The target is the protein DsrB from Enterobacterales.

Target sequence: MKLHERVTVKTDGGPRRIGTIQAIEEFSEGVMYLVALDEYPTGIWFFNETSHPDGIFVEPLTEPAK

Starting antibody Fv, with the heavy and light chains each numbered sequentially: VH: QVQLQESGPGLVKPSETLSLTCTVSGGSIGFGALYWGWIRQPPGKGLEWIGSINASGSTNYNPSLKSRVTISVDTSKNQFSLKMNSMTAADTAVYYCARELEVDFDGSLDRLSYLFNYWGQGTLVTVSS VL: QSALTQPPSVSGAPGQRVAISCTGSSANIGAGNYVHWYQQLPRTAPKLLIYGNKRRASGVPDRFSGSQSGTSASLVITGLQPEDEADYFCQSQDSSTGELVFGTGTKVTVL

The two are predicted to dock like this:
Amino acid sequence: MKLHERVTVKTDGGPRRIGTIQAIEEFSEGVMYLVALDEYPTGIWFFNETSHPDGIFVEPLTEPAK
Amino acid sequence: QVQLQESGPGLVKPSETLSLTCTVSGGSIGFGALYWGWIRQPPGKGLEWIGSINASGSTNYNPSLKSRVTISVDTSKNQFSLKMNSMTAADTAVYYCARELEVDFDGSLDRLSYLFNYWGQGTLVTVSS
Amino acid sequence: QSALTQPPSVSGAPGQRVAISCTGSSANIGAGNYVHWYQQLPRTAPKLLIYGNKRRASGVPDRFSGSQSGTSASLVITGLQPEDEADYFCQSQDSSTGELVFGTGTKVTVL
Repeated sequence: MKLHERVTVKTDGGPRRIGTIQAIEEFSEGVMYLVALDEYPTGIWFFNETSHPDGIFVEPLTEPAK
Repeated sequence: QVQLQESGPGLVKPSETLSLTCTVSGGSIGFGALYWGWIRQPPGKGLEWIGSINASGSTNYNPSLKSRVTISVDTSKNQFSLKMNSMTAADTAVYYCARELEVDFDGSLDRLSYLFNYWGQGTLVTVSS
Repeated sequence: QSALTQPPSVSGAPGQRVAISCTGSSANIGAGNYVHWYQQLPRTAPKLLIYGNKRRASGVPDRFSGSQSGTSASLVITGLQPEDEADYFCQSQDSSTGELVFGTGTKVTVL
């Protein structure tokens, strides 16, 4: 995922929220994304954990390939 | 890679006002909703959070210091600043600026966490008559 | 008191395991707030080491690990190395005030 890409974010108790990536930080155990959510444009960092399927919070809005 | 550098006087007289500036390079202070923090460390002692600010000017302050602290941001210069009134000898410390991340680790959107992932080198401020 | 409590010092020989406790209260760690850890080498600024209780910052070796239970957190260093000699600080936040709180600090000495 790249800067300015439109994404969906997994949150508790509701549909995935839509936002825009504003920054990316690589960590030993995964990647942290600053996402300006459409309803929270100040931005929040979400973490995608490399080794845990349930630890993937941020995904591309448009799915790859047909 | 974001870099932060503190600048300002190293000596302040008692009762006077401290003014420090942090210059950010390798990234924009106004890009996204990043927080920027001030932390201090008295010589040989621990760390104390002073306060934080984002690019829109929203601030959070340590309740014990709030009455004499003002943090401000100047996005055109890529800087944020600390002003602390009524300095005393107890305020002698190394002052750090840092980039602060607001993180949601569990998707709750209710329980946000704050951490400091890049720090300046620090500047010693001595309060002495 | 708004600080998290840490032992003032711990020590170990190279290759040994040391553990650093970080004791909070129901208002901070016990409220479910995450704990972060910083390493401060002599005469340098603190550096993020562990975040979100257990995750390692970029470039941090896997001999560093963190955990949280109840009102306390722990940083463990296995395979202790001479370069691990530093001060270590935990950090969390107070749910009632929003105050960001640091631990009292622990000096790790490598014998």

All structures and binding changes described here come from computational prediction, not from laboratory measurement.

## Heavy V103M/G107I

For heavy V103M/G107I, the model expects binding to fall. In the template, heavy V103 in CDR-H3 packs against target M32 and W45, and heavy G107 forms a backbone hydrogen bond with target D12. The mutant cannot be placed with confidence. Both substitutions add bulk and may crowd the loop, but their effects cannot be separated.

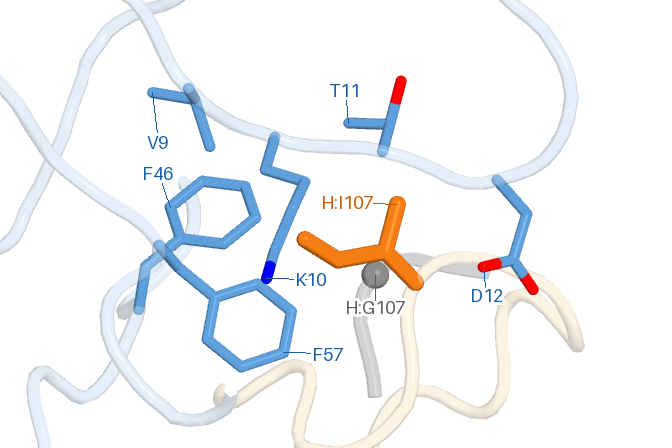
Heavy G107I, overlaid on the template's pose near target T11, D12 and F57, with the old side chain gray, the new one orange and target residues blue. Only one of the repeated predictions is pictured each time, with dashes for its possible hydrogen bonds; the text follows the consensus of the predictions, so the two can differ.

## Heavy G32H with light R55D

With heavy G32H and light R55D, the antibody is predicted to bind less strongly. Heavy G32 in CDR-H1 only grazes the target, whereas light R55 in CDR-L2 rests on target F47 and forms a salt bridge with E49. No reliable pose emerges. Aspartate could repel target E49, although the added histidine may also contribute.

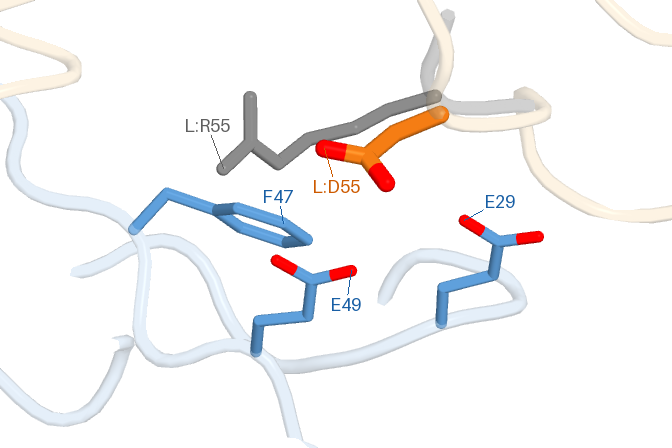
Light R55D with target E29, F47 and E49.

## Heavy G107E with light K54R

The heavy G107E, light K54R mutant is expected to show much weaker binding than the template. Light K54 in CDR-L2 has only marginal contact with target E29, and arginine preserves its charge. The glutamate seems the likelier cause, since it adds bulk and negative charge where heavy G107 bonds to target D12. The mutant's pose is too uncertain to confirm this.

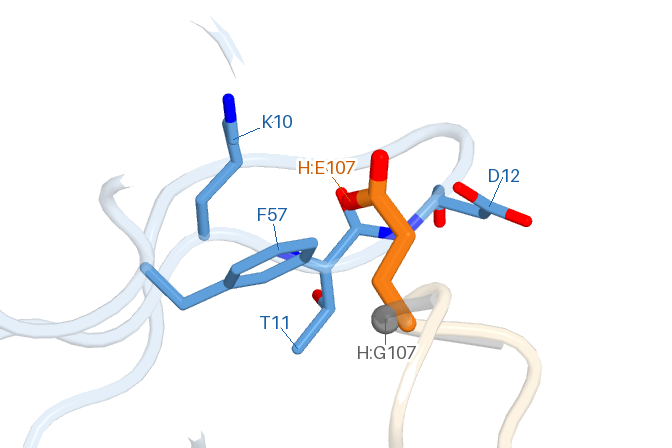
Heavy G107E, overlaid on the template's pose near target K10, T11, D12 and F57.

## Heavy L101I/E102K

The heavy L101I/E102K mutant probably binds less strongly, according to the prediction. Both template residues engage target W45, heavy L101 by packing and heavy E102 by a backbone hydrogen bond. The mutant has no dependable pose. Altered branching or the reversed charge could disturb this stretch of CDR-H3.

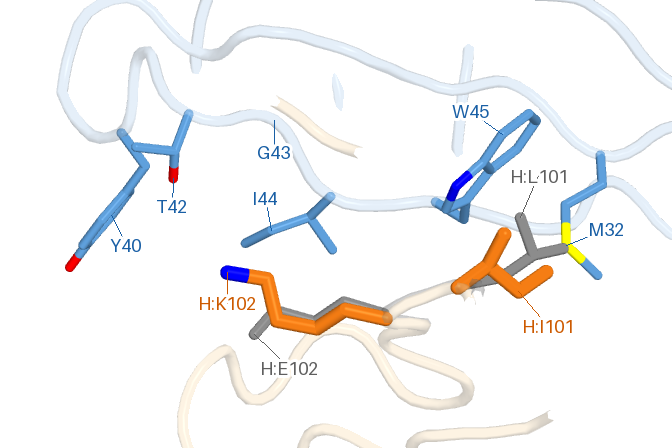
Heavy L101I/E102K with target M32, T42, I44 and W45.

## Light Y51V

For light Y51V, the model expects binding to rise. The framework tyrosine packs against target F27, M32 and F47, while valine retains only F27. New contacts appear nearby: heavy F105 meets target F47, light L48 meets target F27, and light R56 forms a backbone hydrogen bond with target S28. Removing the ring may let these neighbors settle closer. This mutant becomes the template.

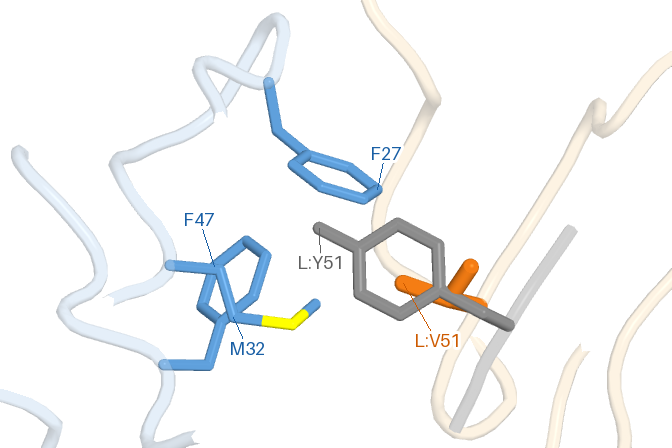
Light Y51V with target F27, M32 and F47.

## Heavy S108E

If the template is given heavy S108E, it is predicted to bind less strongly. Serine and glutamate both merely brush target D12 from CDR-H3, so the contacts do not explain the loss. Repulsion between the two acidic side chains is a possibility.

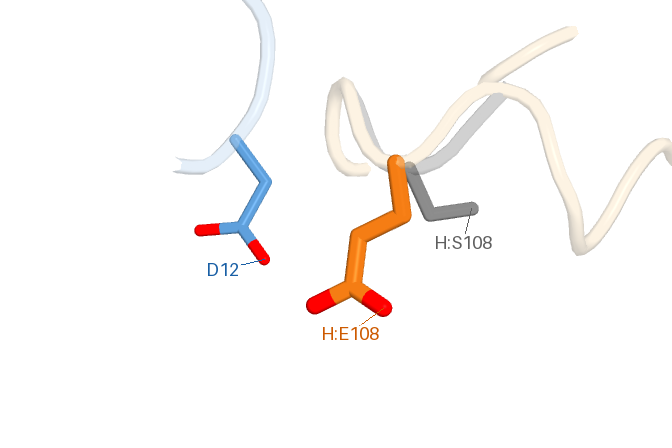
Heavy S108E with target D12.

## Heavy V103Y

The heavy V103Y mutant is expected to show far weaker binding than the template. Valine sits against target M32 and W45, and with tyrosine the model finds no convincing pose. This single substitution suggests that the site has little room beyond valine, consistent with the earlier methionine mutant.

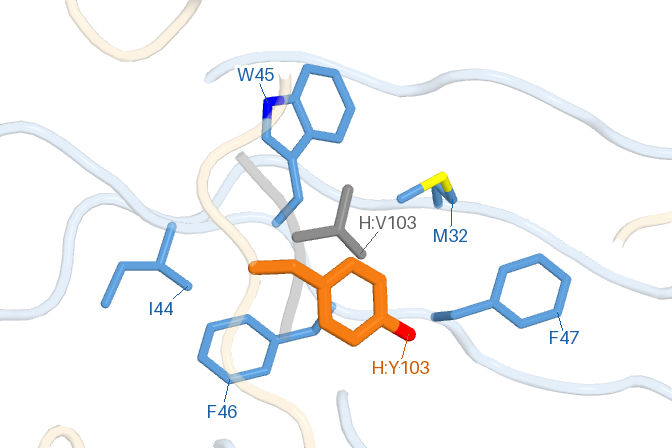
Heavy V103Y with target M32, W45 and F47.

## Light R56S

The light R56S mutant probably binds less strongly, as modelled. This CDR-L2 arginine hydrogen-bonds with the backbone of target S28 and E29, packs against E29 and forms a salt bridge with it. Serine only skims target F27 and S28, and a new contact between heavy F31 and target Q22 does not compensate. Serine appears too short to hold this target loop.

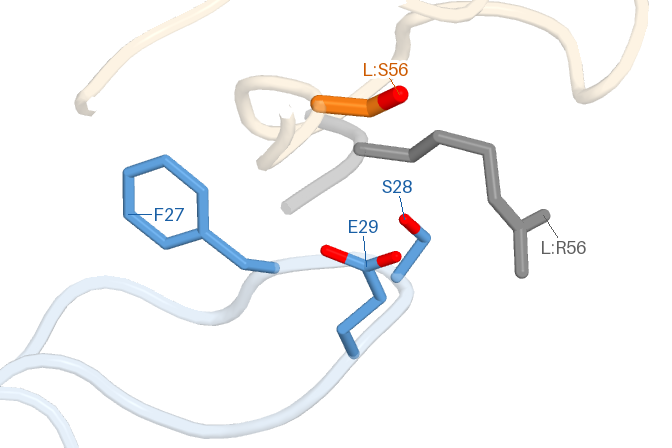
Light R56S with target F27, S28 and E29.

## Heavy L112M with light V51P/S58T

For heavy L112M with light V51P/S58T, the model expects binding to fall. Heavy M112 keeps the CDR-H3 contact with target I44, and light P51 keeps the contact with target F27. Light T58 in CDR-L2 adds a hydrogen bond to the backbone of target E26, which serine hardly reaches. These contacts do not account for the decline, though proline may strain the framework.

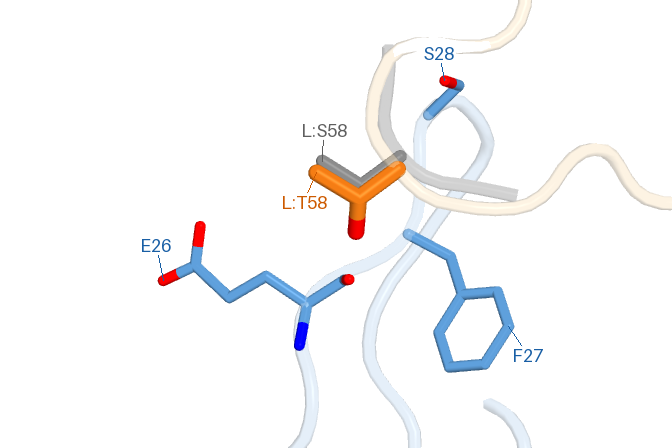
Light S58T with target E26, F27 and S28.

## Light R55L/S58N

With light R55L/S58N, the antibody is predicted to bind more strongly. Light L55 gives up the salt bridge with target E49 but packs against both F47 and E49. Light N58 turns a glancing contact into packing against target E26. The salt bridge thus seems dispensable, and a nonpolar side chain may suit the target F47 ring better than the aspartate tried earlier. Neither substitution is isolated, and both enter the template.

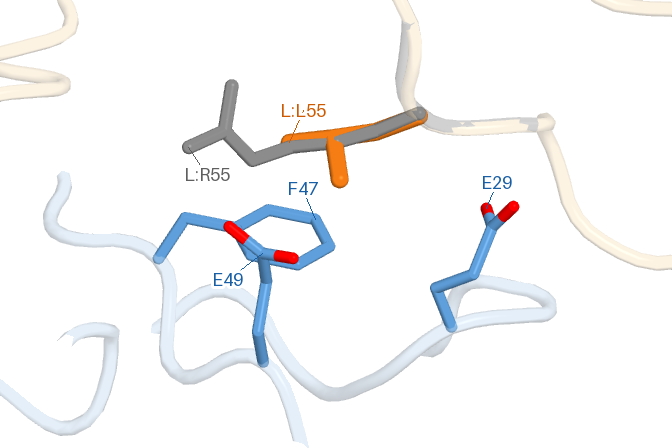
Light R55L with target E29, F47 and E49.

## Heavy L101Y/Y118A

The heavy L101Y/Y118A mutant is expected to show binding on par with the template. Heavy Y101 retains target W45, reaches M32, and both packs against and hydrogen-bonds with E25. Heavy Y118 in CDR-H3 makes those same E25 contacts in the template, and alanine loses them. The salt bridge from heavy R99 to target E25 and the light L48 contact with target F27 also disappear. Gains and losses may cancel, and the template is unchanged.

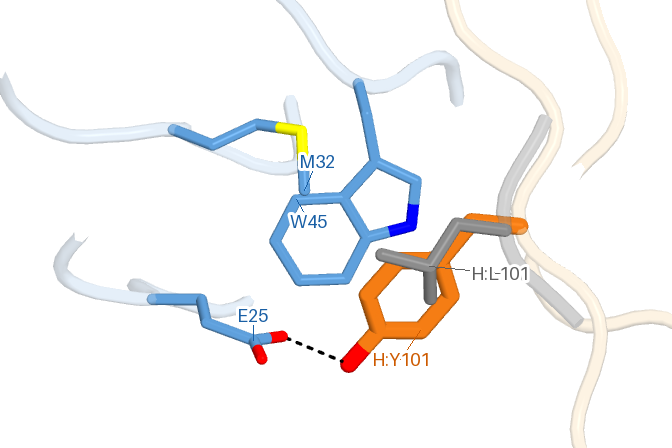
Heavy L101Y with target E25, M32 and W45.

## Heavy L34E/N54Y with light R56H

The heavy L34E/N54Y, light R56H mutant probably binds more strongly, according to the model. In CDR-H1, heavy residue 34 exchanges its contact with target W45 for one with target L34. In CDR-H2, where asparagine has no stable contact, heavy Y54 packs against target T42 and hydrogen-bonds to the G43 backbone. Light H56 keeps the backbone bonds and packing at target S28 and E29, with a hydrogen bond replacing the salt bridge.

Heavy Y35 and E102 also gain contacts with target T42, and heavy R99 with target W45. Light L48, L55 and A57 lose contacts with target F27, E49 and S28, respectively. Fuller coverage of the target T42 loop may explain the gain, but no one substitution can be credited. All three join the template.

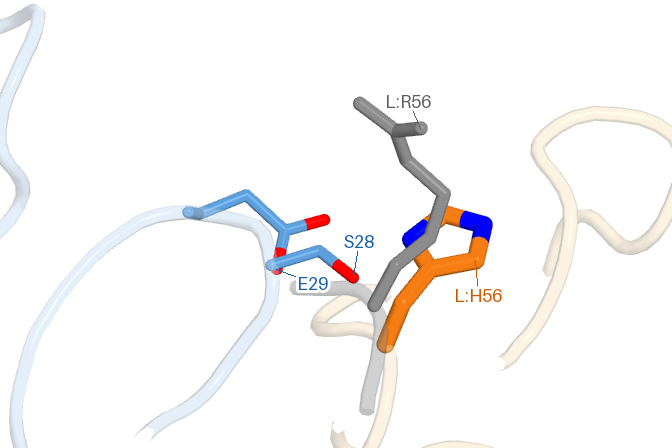
Light R56H with target S28 and E29.

## Heavy V103I/D104E/L109Y

For heavy V103I/D104E/L109Y, the model expects binding to fall sharply. Heavy I103 still packs against target M32 and W45, and heavy E104 keeps the W45 backbone bond and F46 contact. Heavy Y109 adds target L37 and I44 to leucine's T11, R17 and F46.

Elsewhere, heavy A33 gains target L34, and the heavy Y54 hydrogen bond shifts from target G43 to T42. Heavy R99 loses target W45, and heavy E102 loses its bond to target T42. Three larger CDR-H3 side chains may displace the surrounding interface despite keeping their own contacts.

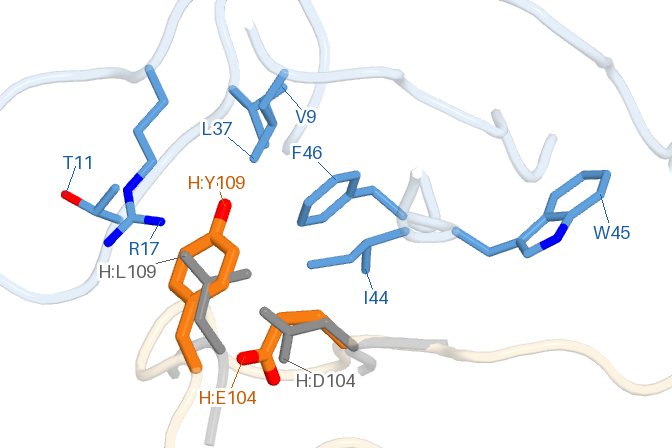
Heavy D104E/L109Y with target R17, L37, I44, W45 and F46.

## Heavy F105Y

If the template is given heavy F105Y, it is predicted to bind about as strongly. This CDR-H3 phenylalanine now lies only loosely near target M32 and F57, and tyrosine just grazes F57. The added hydroxyl apparently finds no useful partner, and the substitution is not retained.

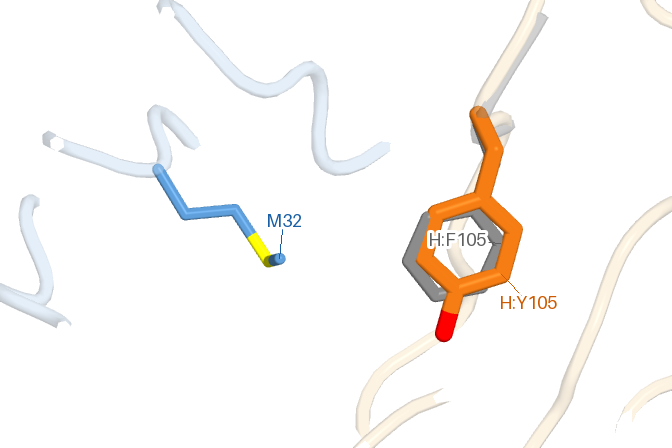
Heavy F105Y with target M32.

## Heavy D104P/G107D with light A57D

The heavy D104P/G107D, light A57D mutant is expected to show much weaker binding than the template. Heavy P104 packs against target I44 and F46 but loses the backbone bond with W45, consistent with proline lacking an amide hydrogen. Heavy D107 keeps the bond with target D12 and adds F57, while light D57 in CDR-L2 remains peripheral, near target E26.

Heavy R99 and light L48 gain packing on target E25 and F27, respectively, but heavy Y54 and E102 lose their bonds to target G43 and T42. Lost hydrogen bonds and new negative charges near acidic target residues could both contribute.

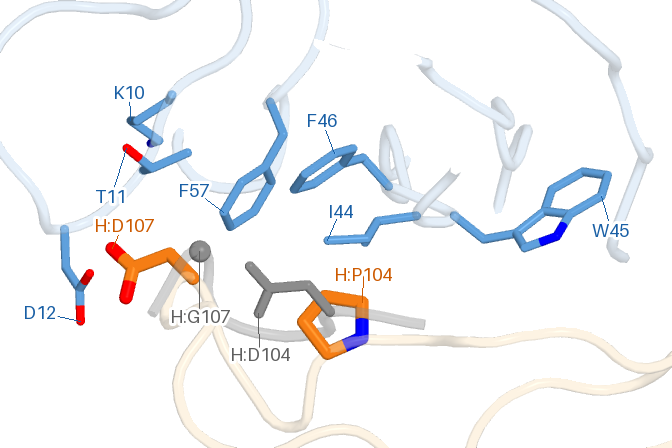
Heavy D104P/G107D with target D12, I44, W45, F46 and F57.

## Final design and target preferences

The best design carries heavy L34E/N54Y and light Y51V/R55L/R56H/S58N. It is predicted to bind far more strongly than the starting antibody, with a confidently modelled interface.

Final sequences: VH: QVQLQESGPGLVKPSETLSLTCTVSGGSIGFGAEYWGWIRQPPGKGLEWIGSIYASGSTNYNPSLKSRVTISVDTSKNQFSLKMNSMTAADTAVYYCARELEVDFDGSLDRLSYLFNYWGQGTLVTVSS VL: QSALTQPPSVSGAPGQRVAISCTGSSANIGAGNYVHWYQQLPRTAPKLLIVGNKLHANGVPDRFSGSQSGTSASLVITGLQPEDEADYFCQSQDSSTGELVFGTGTKVTVL

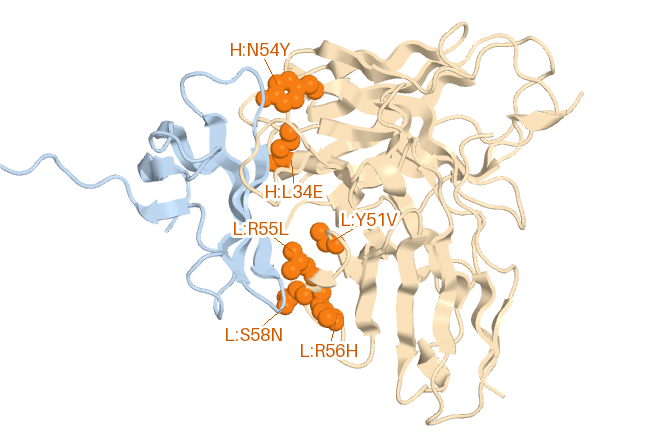
The final complex, with the target pale blue, the antibody pale orange and side chains that differ from the start shown as orange spheres.

The predictions favor leaving CDR-H3 intact. Heavy E102 and D104 make backbone bonds with target W45, while aliphatic heavy L101, V103, L109 and L112 cover target M32, I44, W45 and F46. Heavy G107 bonds with target D12, and heavy R99 and Y118 offer a positive charge and a hydroxyl to target E25.

Around this core, the predictions favor a compact nonpolar residue, valine, at light 51 against target F27. They also support leucine at light 55 against target F47, a hydrogen bond donor long enough to reach target E29 at light 56, and tyrosine at heavy 54 against target T42 and G43. Those three, like heavy E34 and light N58, appear in improved mutants only alongside other substitutions.

The clearest things to avoid are a large ring at heavy 103, glutamate at heavy 108 and serine at light 56. Combined mutants also argue, less directly, against any enlargement of heavy V103 or G107, proline at heavy 104 and aspartate at light 55. More contacts at one residue do not by themselves mean stronger predicted binding.